A protein surface rich in tryptophan and tyrosine poses a mixed chemical problem: a binder has to cover broad, water-shy rings while accommodating the polar groups on their edges and on the backbone nearby. Here that surface belongs to cytolethal distending toxin subunit A from Campylobacter fetus, and the binder is a helical miniprotein of 75 residues.

Target sequence: MKRFKFKNIIFAIFIGCSSSAYEQTNKFPNTIKNPLNSAPTTAHYKPVLLAAANDLVRGPNKPVNPSNPFDDTKVFYNTPSVSDYVSIIGQNDALITIWALAPLNWVWGYSPLNSRSFGDARIWRFIIYPKNFVQIQNKKTGTCINAYQNGIVHIPCEDTNQAQFWELKPFSNGTVLIKNFASQTCLQSNSTKGYSYYGLYLVDCAEKAINLDQQWQIIAPAMTTSPIPLPSR

Starting binder: SIKAILIVLYALGEALFVINMELMEELKKLEKELEDSGGDDDDIKEEIKEVKEVIKAVQEALDAVVAKTRELEEA

Predicted complex (target, then binder):
Amino acid sequence: MKRFKFKNIIFAIFIGCSSSAYEQTNKFPNTIKNPLNSAPTTAHYKPVLLAAANDLVRGPNKPVNPSNPFDDTKVFYNTPSVSDYVSIIGQNDALITIWALAPLNWVWGYSPLNSRSFGDARIWRFIIYPKNFVQIQNKKTGTCINAYQNGIVHIPCEDTNQAQFWELKPFSNGTVLIKNFASQTCLQSNSTKGYSYYGLYLVDCAEKAINLDQQWQIIAPAMTTSPIPLPSR
Amino acid sequence: SIKAILIVLYALGEALFVINMELMEELKKLEKELEDSGGDDDDIKEEIKEVKEVIKAVQEALDAVVAKTRELEEA
């Protein structure tokens, strides 16, 4: 018998939520001492990771000048450009959305139908840097998508923070891979189409293998809408 | 305080979100097993039904947490 014991799952969920997940969440997203919010004096691996990641990403597109946005010897000559506002949706209908507006909270996906109440928290723009790196800024909060552990959070945009920089790598079907500069991992939604909530994870990039869960569409911004009343007859 | 309540709601929302994602991965696995069995395994069908019921309950709880969180953030 392969029956799944739902009572045991609910009990385990309650115990886990009340003790470990609650404390872990409070420590990870909201720390005044979060090294992502300060220039870490012990981030010695950061320059090495920058060089290695930059070389991998810049292979065939080698710059005349180092393209690393975290090169401490360079200052951007011009202000980075910004895109028009957009929304970002996975092939499984996961619309990237800020549900919790305070910084350091997780960003997750919603179906377009169930995202309606979030308004501009579903709308993003790209801050465009040399060598096709972007920050992804939310219209409602002004915060940027930031890699954290195996997922994404949103925090104030910081042009010195490697975890906020993404490469958009196109596929032939018009979708893009969203690859993080710091982690060298790619944004993925594992959810089955037709559900209200979608997990957003950073996983090994499927640059050559077909993985629809890593294929993201840049679409018209999800506007706040109201039902249009039908005319009375 | 509203800030203290929001901290609790954020933690609860994250926990429910993780649980939802684990259940959806289990559902995806079960649906694959059913497909591989030719679609006629009654034990797998019943397990799928049970998992879907739990997912629905978890997503309803998430809706409530999200709605309350939004209310307090806009206050």

All structures and outcomes here come from computation, not experiment. Each candidate mutates the working design, meaning the best binder so far, and is compared with it.

## Candidate 1: E25M and L62P

The binder's Glu25, in helix 1, has no consistent partner, while its Leu62, in helix 2, rests against target Trp108 and Tyr197. Incorporating E25M and L62P is predicted to reduce affinity.

No reliable binding mode emerges, and the starting design stays. Proline probably disrupts the helix as well as removing leucine's packing, though the two mutations are not tested apart.

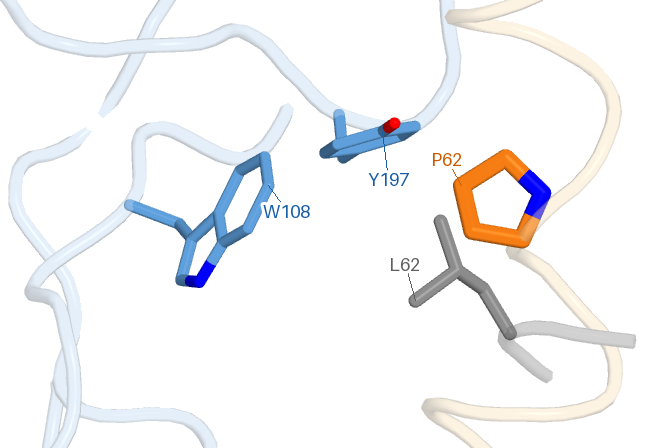
L62P beside target Trp108 and Tyr197, with the old side chain gray, the new one orange and target residues blue. These views use one predicted model apiece and draw its polar contacts as dashes; the text goes by what most predictions agree on, which may be fewer bonds.

## Candidate 2: E50Q

Glu50, in binder helix 2, forms a salt bridge with target Arg3. Applied to this binder, E50Q is predicted to be roughly neutral for binding.

The binder shifts, and Gln50 lies against target Phe6. The salt bridge seems dispensable, or else the new contact offsets its loss. The mutation is not kept.

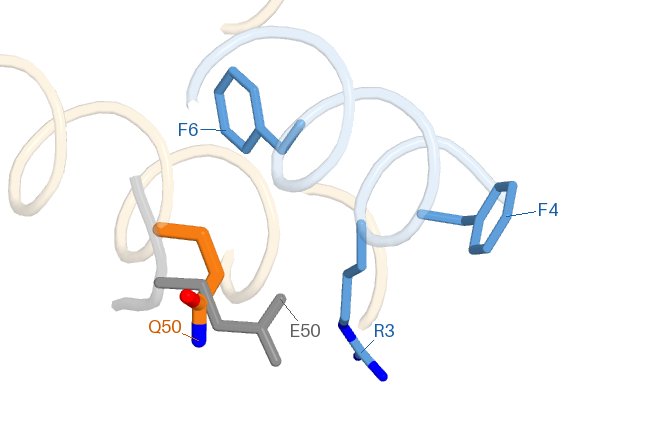
E50Q with target Arg3, Phe4 and Phe6.

## Candidate 3: Y10F and G13L

In binder helix 1, Tyr10 meets target Ala100, Ala102 and Asn105, and the binder's Gly13 just grazes target Trp99 and Trp108. Compared with the working design, Y10F with G13L produces far looser predicted binding.

The candidate cannot be placed with confidence and is dropped. Leucine may crowd the tryptophans where glycine leaves room, but the lost tyrosine hydroxyl could also matter.

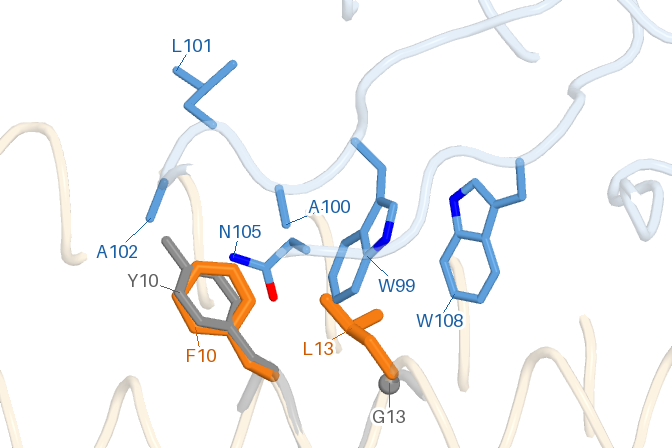
Y10F and G13L laid onto the earlier design's pose, near target Trp99, Ala100, Ala102, Asn105 and Trp108.

## Candidate 4: M24L

Met24, in binder helix 1, touches target Ser191 and Tyr195. With M24L, predicted binding goes up.

Leu24 keeps the Tyr195 contact, and the binder resettles, bringing its Leu12 against target Cys17 and its Ile19 against target Ile9. Leucine is still hydrophobic but shorter and less flexible, which may seat the helix better. M24L enters the working design.

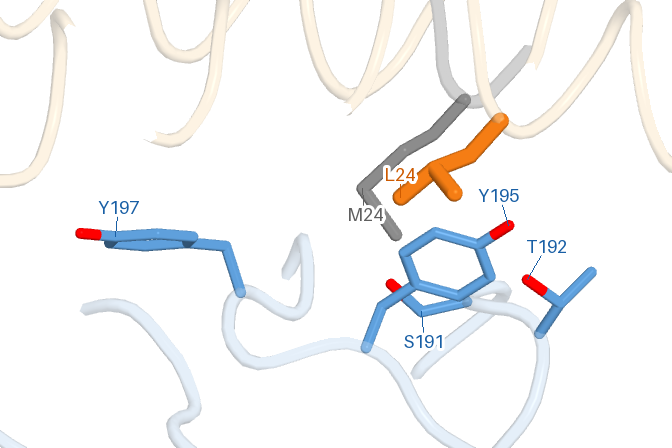
M24L among target Ser191, Thr192, Tyr195 and Tyr197.

## Candidate 5: D63E and R70Q

Both positions lie in binder helix 2. Asp63 contacts target Tyr197 through packing and hydrogen bonds, including a backbone bond. Arg70 hydrogen-bonds to target Ser117 and leans on it and on neighboring Phe118. Should D63E and R70Q be adopted, the target is expected to be held far more weakly.

The complex has no dependable arrangement, and neither mutation is retained. Glutamate may overshoot the geometry that aspartate satisfies, or glutamine may lack arginine's reach.

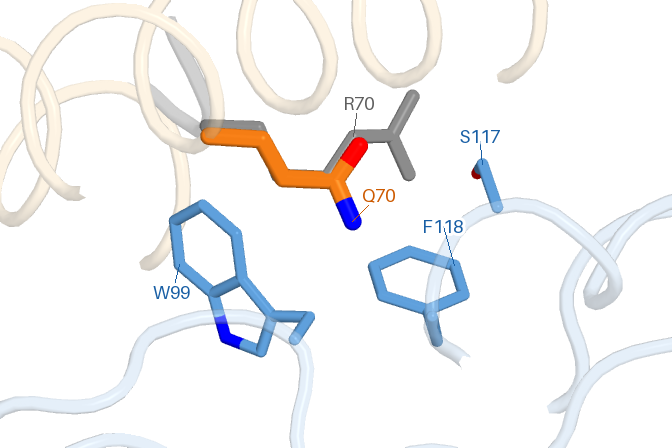
R70Q with target Trp99, Ser117 and Phe118.

## Candidate 6: A11I and F17L

On binder helix 1, Ala11 makes no lasting contact, whereas Phe17 nestles among target Trp108, Tyr197, Tyr198 and Gly199. Incorporating A11I and F17L is predicted to reduce affinity sharply.

There is no trustworthy pose to inspect, and the pair is discarded. Leucine may be too short to span this aromatic patch, although the added bulk at position 11 could share the blame.

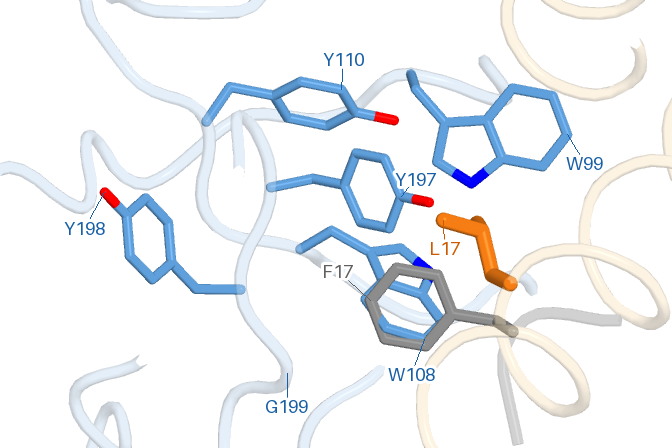
F17L amid target Trp108, Tyr110, Tyr197, Tyr198 and Gly199.

## Candidate 7: L24E and K29E

The binder's Leu24 sits against target Tyr195, while its Lys29, further along helix 1, has no regular partner. Applied to this binder, L24E with K29E is predicted to be highly detrimental to binding.

In the shifted complex, Glu24 only brushes target Tyr197, Glu29 stays unengaged, and binder Leu27 loses target Tyr195. The likeliest cause is a charge placed where a hydrophobic side chain covers a ring, though K29E is not tested alone. The working design stands.

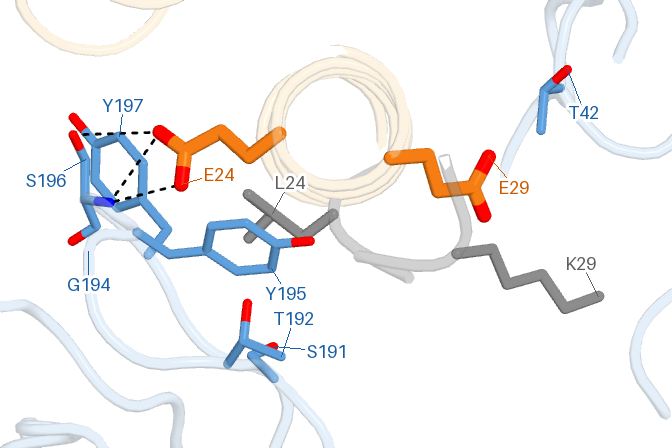
L24E and K29E with target Ser191, Thr192, Tyr195 and Tyr197.

## Candidate 8: M21D and Q59E

Met21, in binder helix 1, lies against target Tyr197, Tyr198 and Gly199. Gln59, in binder helix 2, also touches Tyr197. Compared with the working design, M21D with Q59E produces tighter modelled binding.

As the binder moves, its Asp21 hydrogen-bonds to the target's Gly199 backbone and to Tyr201, against which it also packs. Its Glu59 runs along target Tyr195, Ser196 and Tyr197, bonding to the Ser196 backbone. Binder Arg70 gains bonds to the backbone of target Ile98 and Trp99, while binder Phe17 leaves target Gly199.

Directional hydrogen bonds plausibly anchor this target loop better than packing alone. Neither mutation can be credited separately, and both are carried forward.

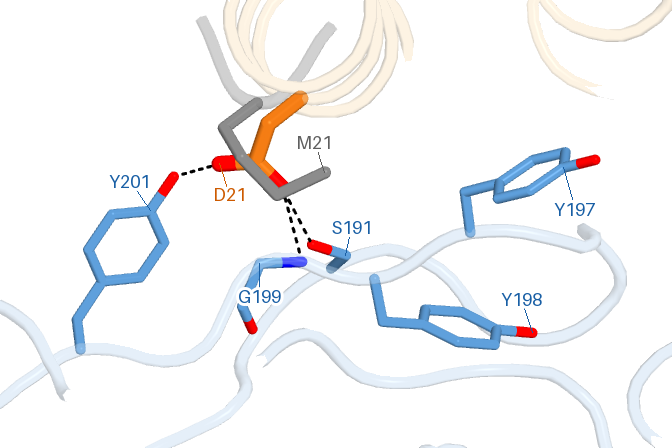
M21D with target Tyr197, Tyr198, Gly199 and Tyr201.

## Candidate 9: F17R and T69V

Binder Phe17 now contacts target Trp108, Tyr110 and Tyr197, and Thr69, in binder helix 2, touches target Trp99. With F17R and T69V, computed binding goes up.

Arg17 lies along target Trp108 and Gly199 and hydrogen-bonds to Tyr201, while Val69 keeps the Trp99 contact. In the adjusted pose, binder Glu14 switches its hydrogen bond from target Trp106 to Trp108, binder Leu62 regains Trp108, and binder Arg70 loses its recently acquired backbone bonds. Arginine may suit the site because it can both cover a ring and bond to a tyrosine. Both mutations join the working design.

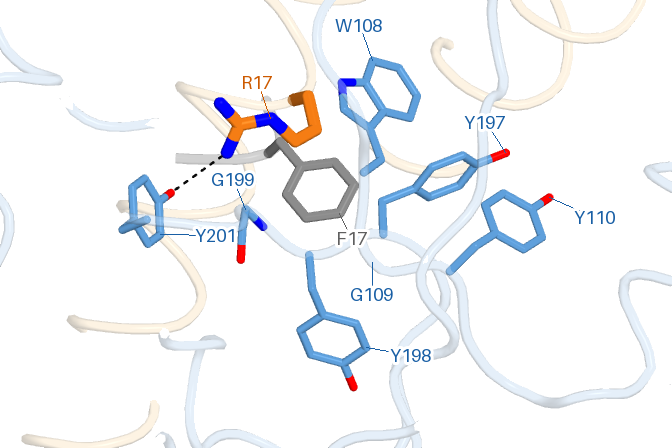
F17R among target Trp108, Tyr110, Tyr197, Gly199 and Tyr201.

## Candidate 10: R17F

This reversal keeps binder Val69 but replaces Arg17, which engages target Trp108, Gly199 and Tyr201. Should R17F be adopted, the target is predicted to be held more weakly.

Phe17 contacts target Trp108, Tyr197, Tyr198 and Gly199 but cannot hydrogen-bond to Tyr201. The binder shifts, its Glu14 bonds to target Trp106 instead of Trp108, and its Leu62 loses Trp108. This single change shows that arginine itself contributes in the model, probably through its polar tip and the pose it supports. Arg17 stays.

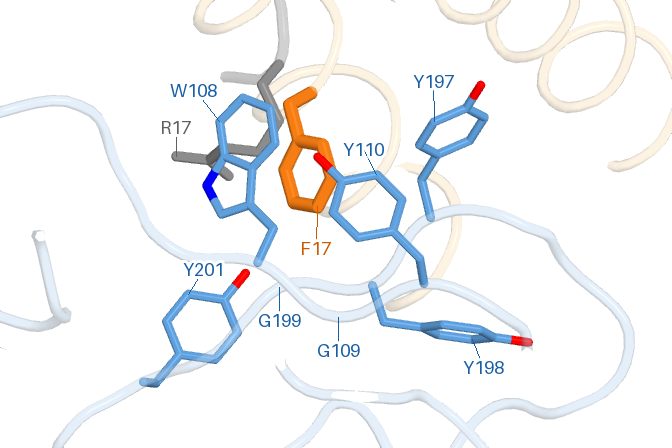
R17F with target Trp108, Tyr197, Tyr198, Gly199 and Tyr201.

## Candidate 11: V66I

Val66, in binder helix 2, is surrounded by target Trp99, Trp108, Phe118 and Tyr197. Incorporating V66I is expected to reduce affinity greatly.

Ile66 touches the same rings, so its own contacts do not explain the drop. Elsewhere, binder Asp63 loses its backbone hydrogen bond with target Tyr197, and binder Glu73 parts from target Ala100. The extra carbon may overfill a snug pocket and pry at its surroundings. Valine is retained.

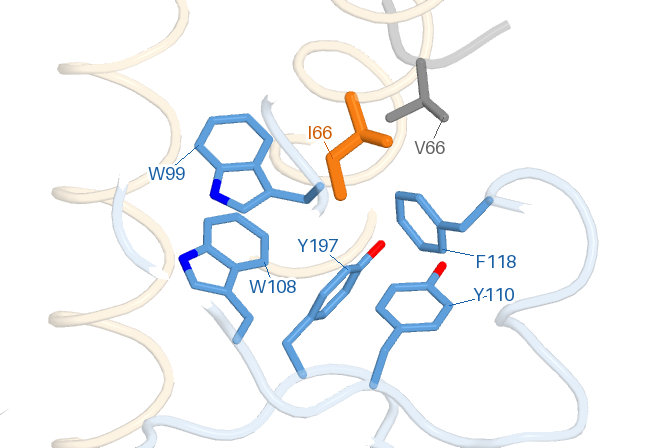
V66I among target Trp99, Trp108, Tyr110, Phe118 and Tyr197.

## Candidate 12: V8T and E14D

In binder helix 1, Val8 has no persistent contact, while Glu14 rests on target Trp106 and hydrogen-bonds to Trp108. Applied to this binder, V8T with E14D is predicted to be strongly detrimental to binding.

The pose changes, with Thr8 still unengaged and Asp14 touching Trp106 without bonding to Trp108. The shorter acid may fall out of reach, although this pair cannot exclude an effect of V8T. Both are set aside.

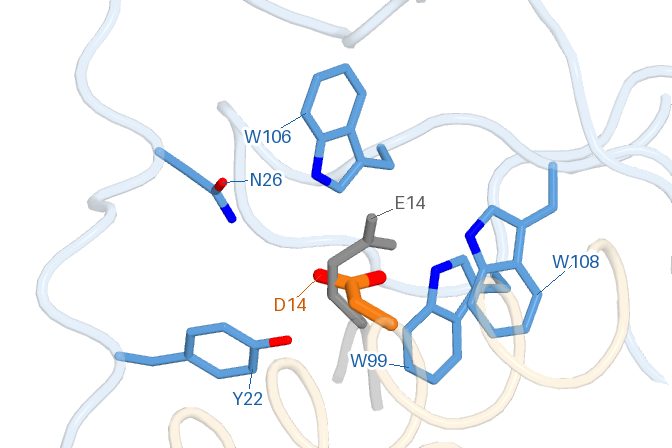
E14D near target Tyr22, Asn26, Trp99, Trp106 and Trp108.

## Candidate 13: E14D and V66I

Binder Glu14 engages target Trp106 and Trp108, and binder Val66 occupies the target's aromatic pocket. Compared with the working design, E14D with V66I produces much looser computed binding.

Asp14 again lacks the Trp108 bond, and Ile66 trades target Trp108 for Tyr110. Backbone hydrogen bonds from binder Glu59 and Asp63 to target Ser196 and Tyr197 also disappear. Neither mutation appears to compensate for the other, and neither is kept.

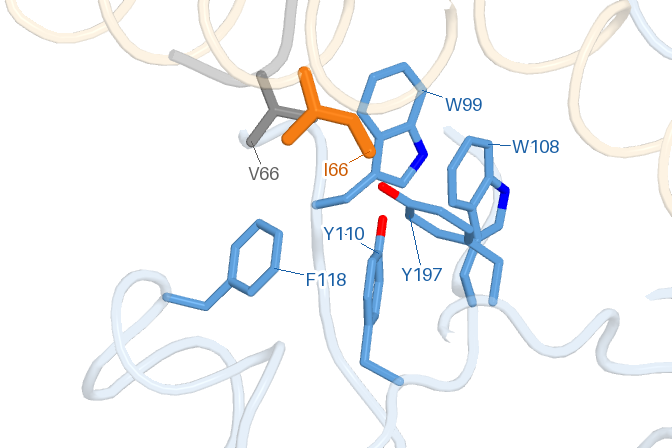
V66I with target Trp99, Trp108, Tyr110, Phe118 and Tyr197.

## Candidate 14: E14D

Here the only change is to binder Glu14, the partner of target Trp106 and Trp108. With E14D alone, predicted binding goes down steeply.

No convincing bound arrangement is found, so Glu14 stays. This mutation is damaging without V8T or V66I, and because it preserves the charge, side-chain length is the likely issue.

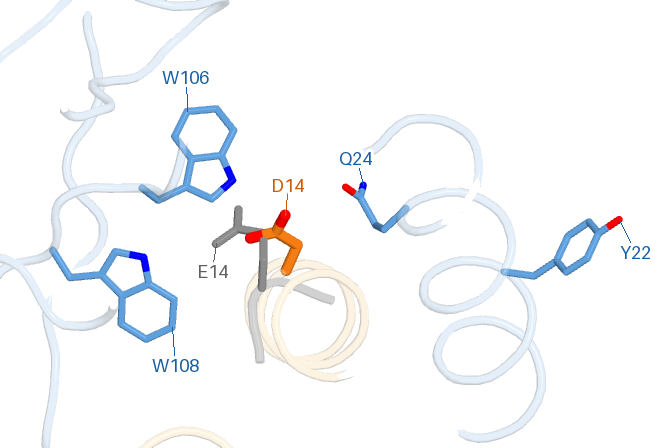
E14D beside target Tyr22, Gln24, Trp106 and Trp108.

## Candidate 15: I7A and R17F

In binder helix 1, Ile7 has no stable partner, while Arg17 contacts target Trp108 and Gly199 and bonds to Tyr201. Should I7A and R17F be adopted, the target is expected to be held more weakly.

Phe17 returns to the aromatic patch without the Tyr201 bond. As the binder shifts, its Glu14 loses the bond to target Trp108 and its Glu73 leaves target Ala100. The result resembles R17F alone, suggesting that I7A matters little. The candidate is not adopted.

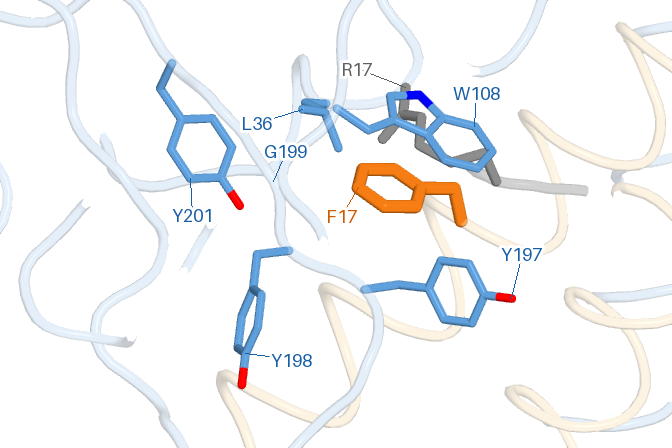
R17F near target Trp108, Tyr197, Tyr198, Gly199 and Tyr201.

## The resulting design

The best design overall is candidate 9, which carries F17R, M21D, M24L, Q59E and T69V. Its interface is modelled with confidence, and its predicted binding is far better than that of the starting binder.

Final binder: SIKAILIVLYALGEALRVINDELLEELKKLEKELEDSGGDDDDIKEEIKEVKEVIKAVEEALDAVVAKVRELEEA

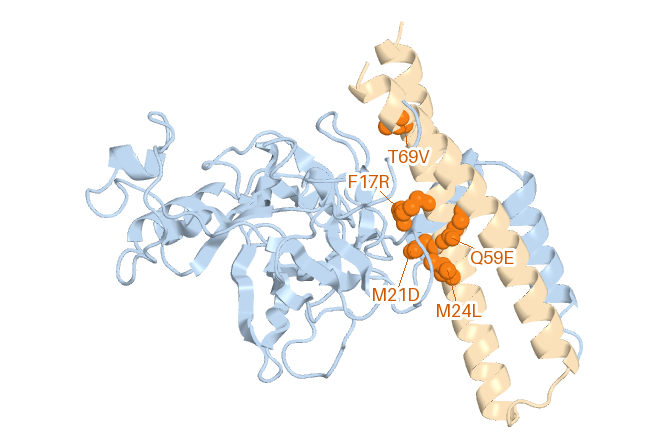
The whole final complex, with the target pale blue, the binder pale orange and side chains that differ from the start as orange spheres.

## What this target wants

The predictions favor a binder that covers the target's rings and also hydrogen-bonds to their edges and the adjacent backbone. On binder helix 1, that means glutamate at 14, long enough to reach target Trp108, arginine at 17 to engage target Trp108 and Tyr201, and leucine at 24 against target Tyr195. Binder Asp21 and Glu59 are favored as a pair, bonding to the backbone of target Gly199 and Ser196.

On binder helix 2, the predictions favor a compact valine at 66. The best design also retains Leu62, Asp63 and Arg70, along with Tyr10 and Gly13 on helix 1, although the evidence for these comes only from paired mutations.

The clearest changes to avoid are shortening Glu14, enlarging Val66 and returning Arg17 to phenylalanine. Paired results also argue against proline within helix 2, bulk at 13, leucine at 17 and an acid at 24. At this site, even a single carbon added or removed can carry a large predicted cost.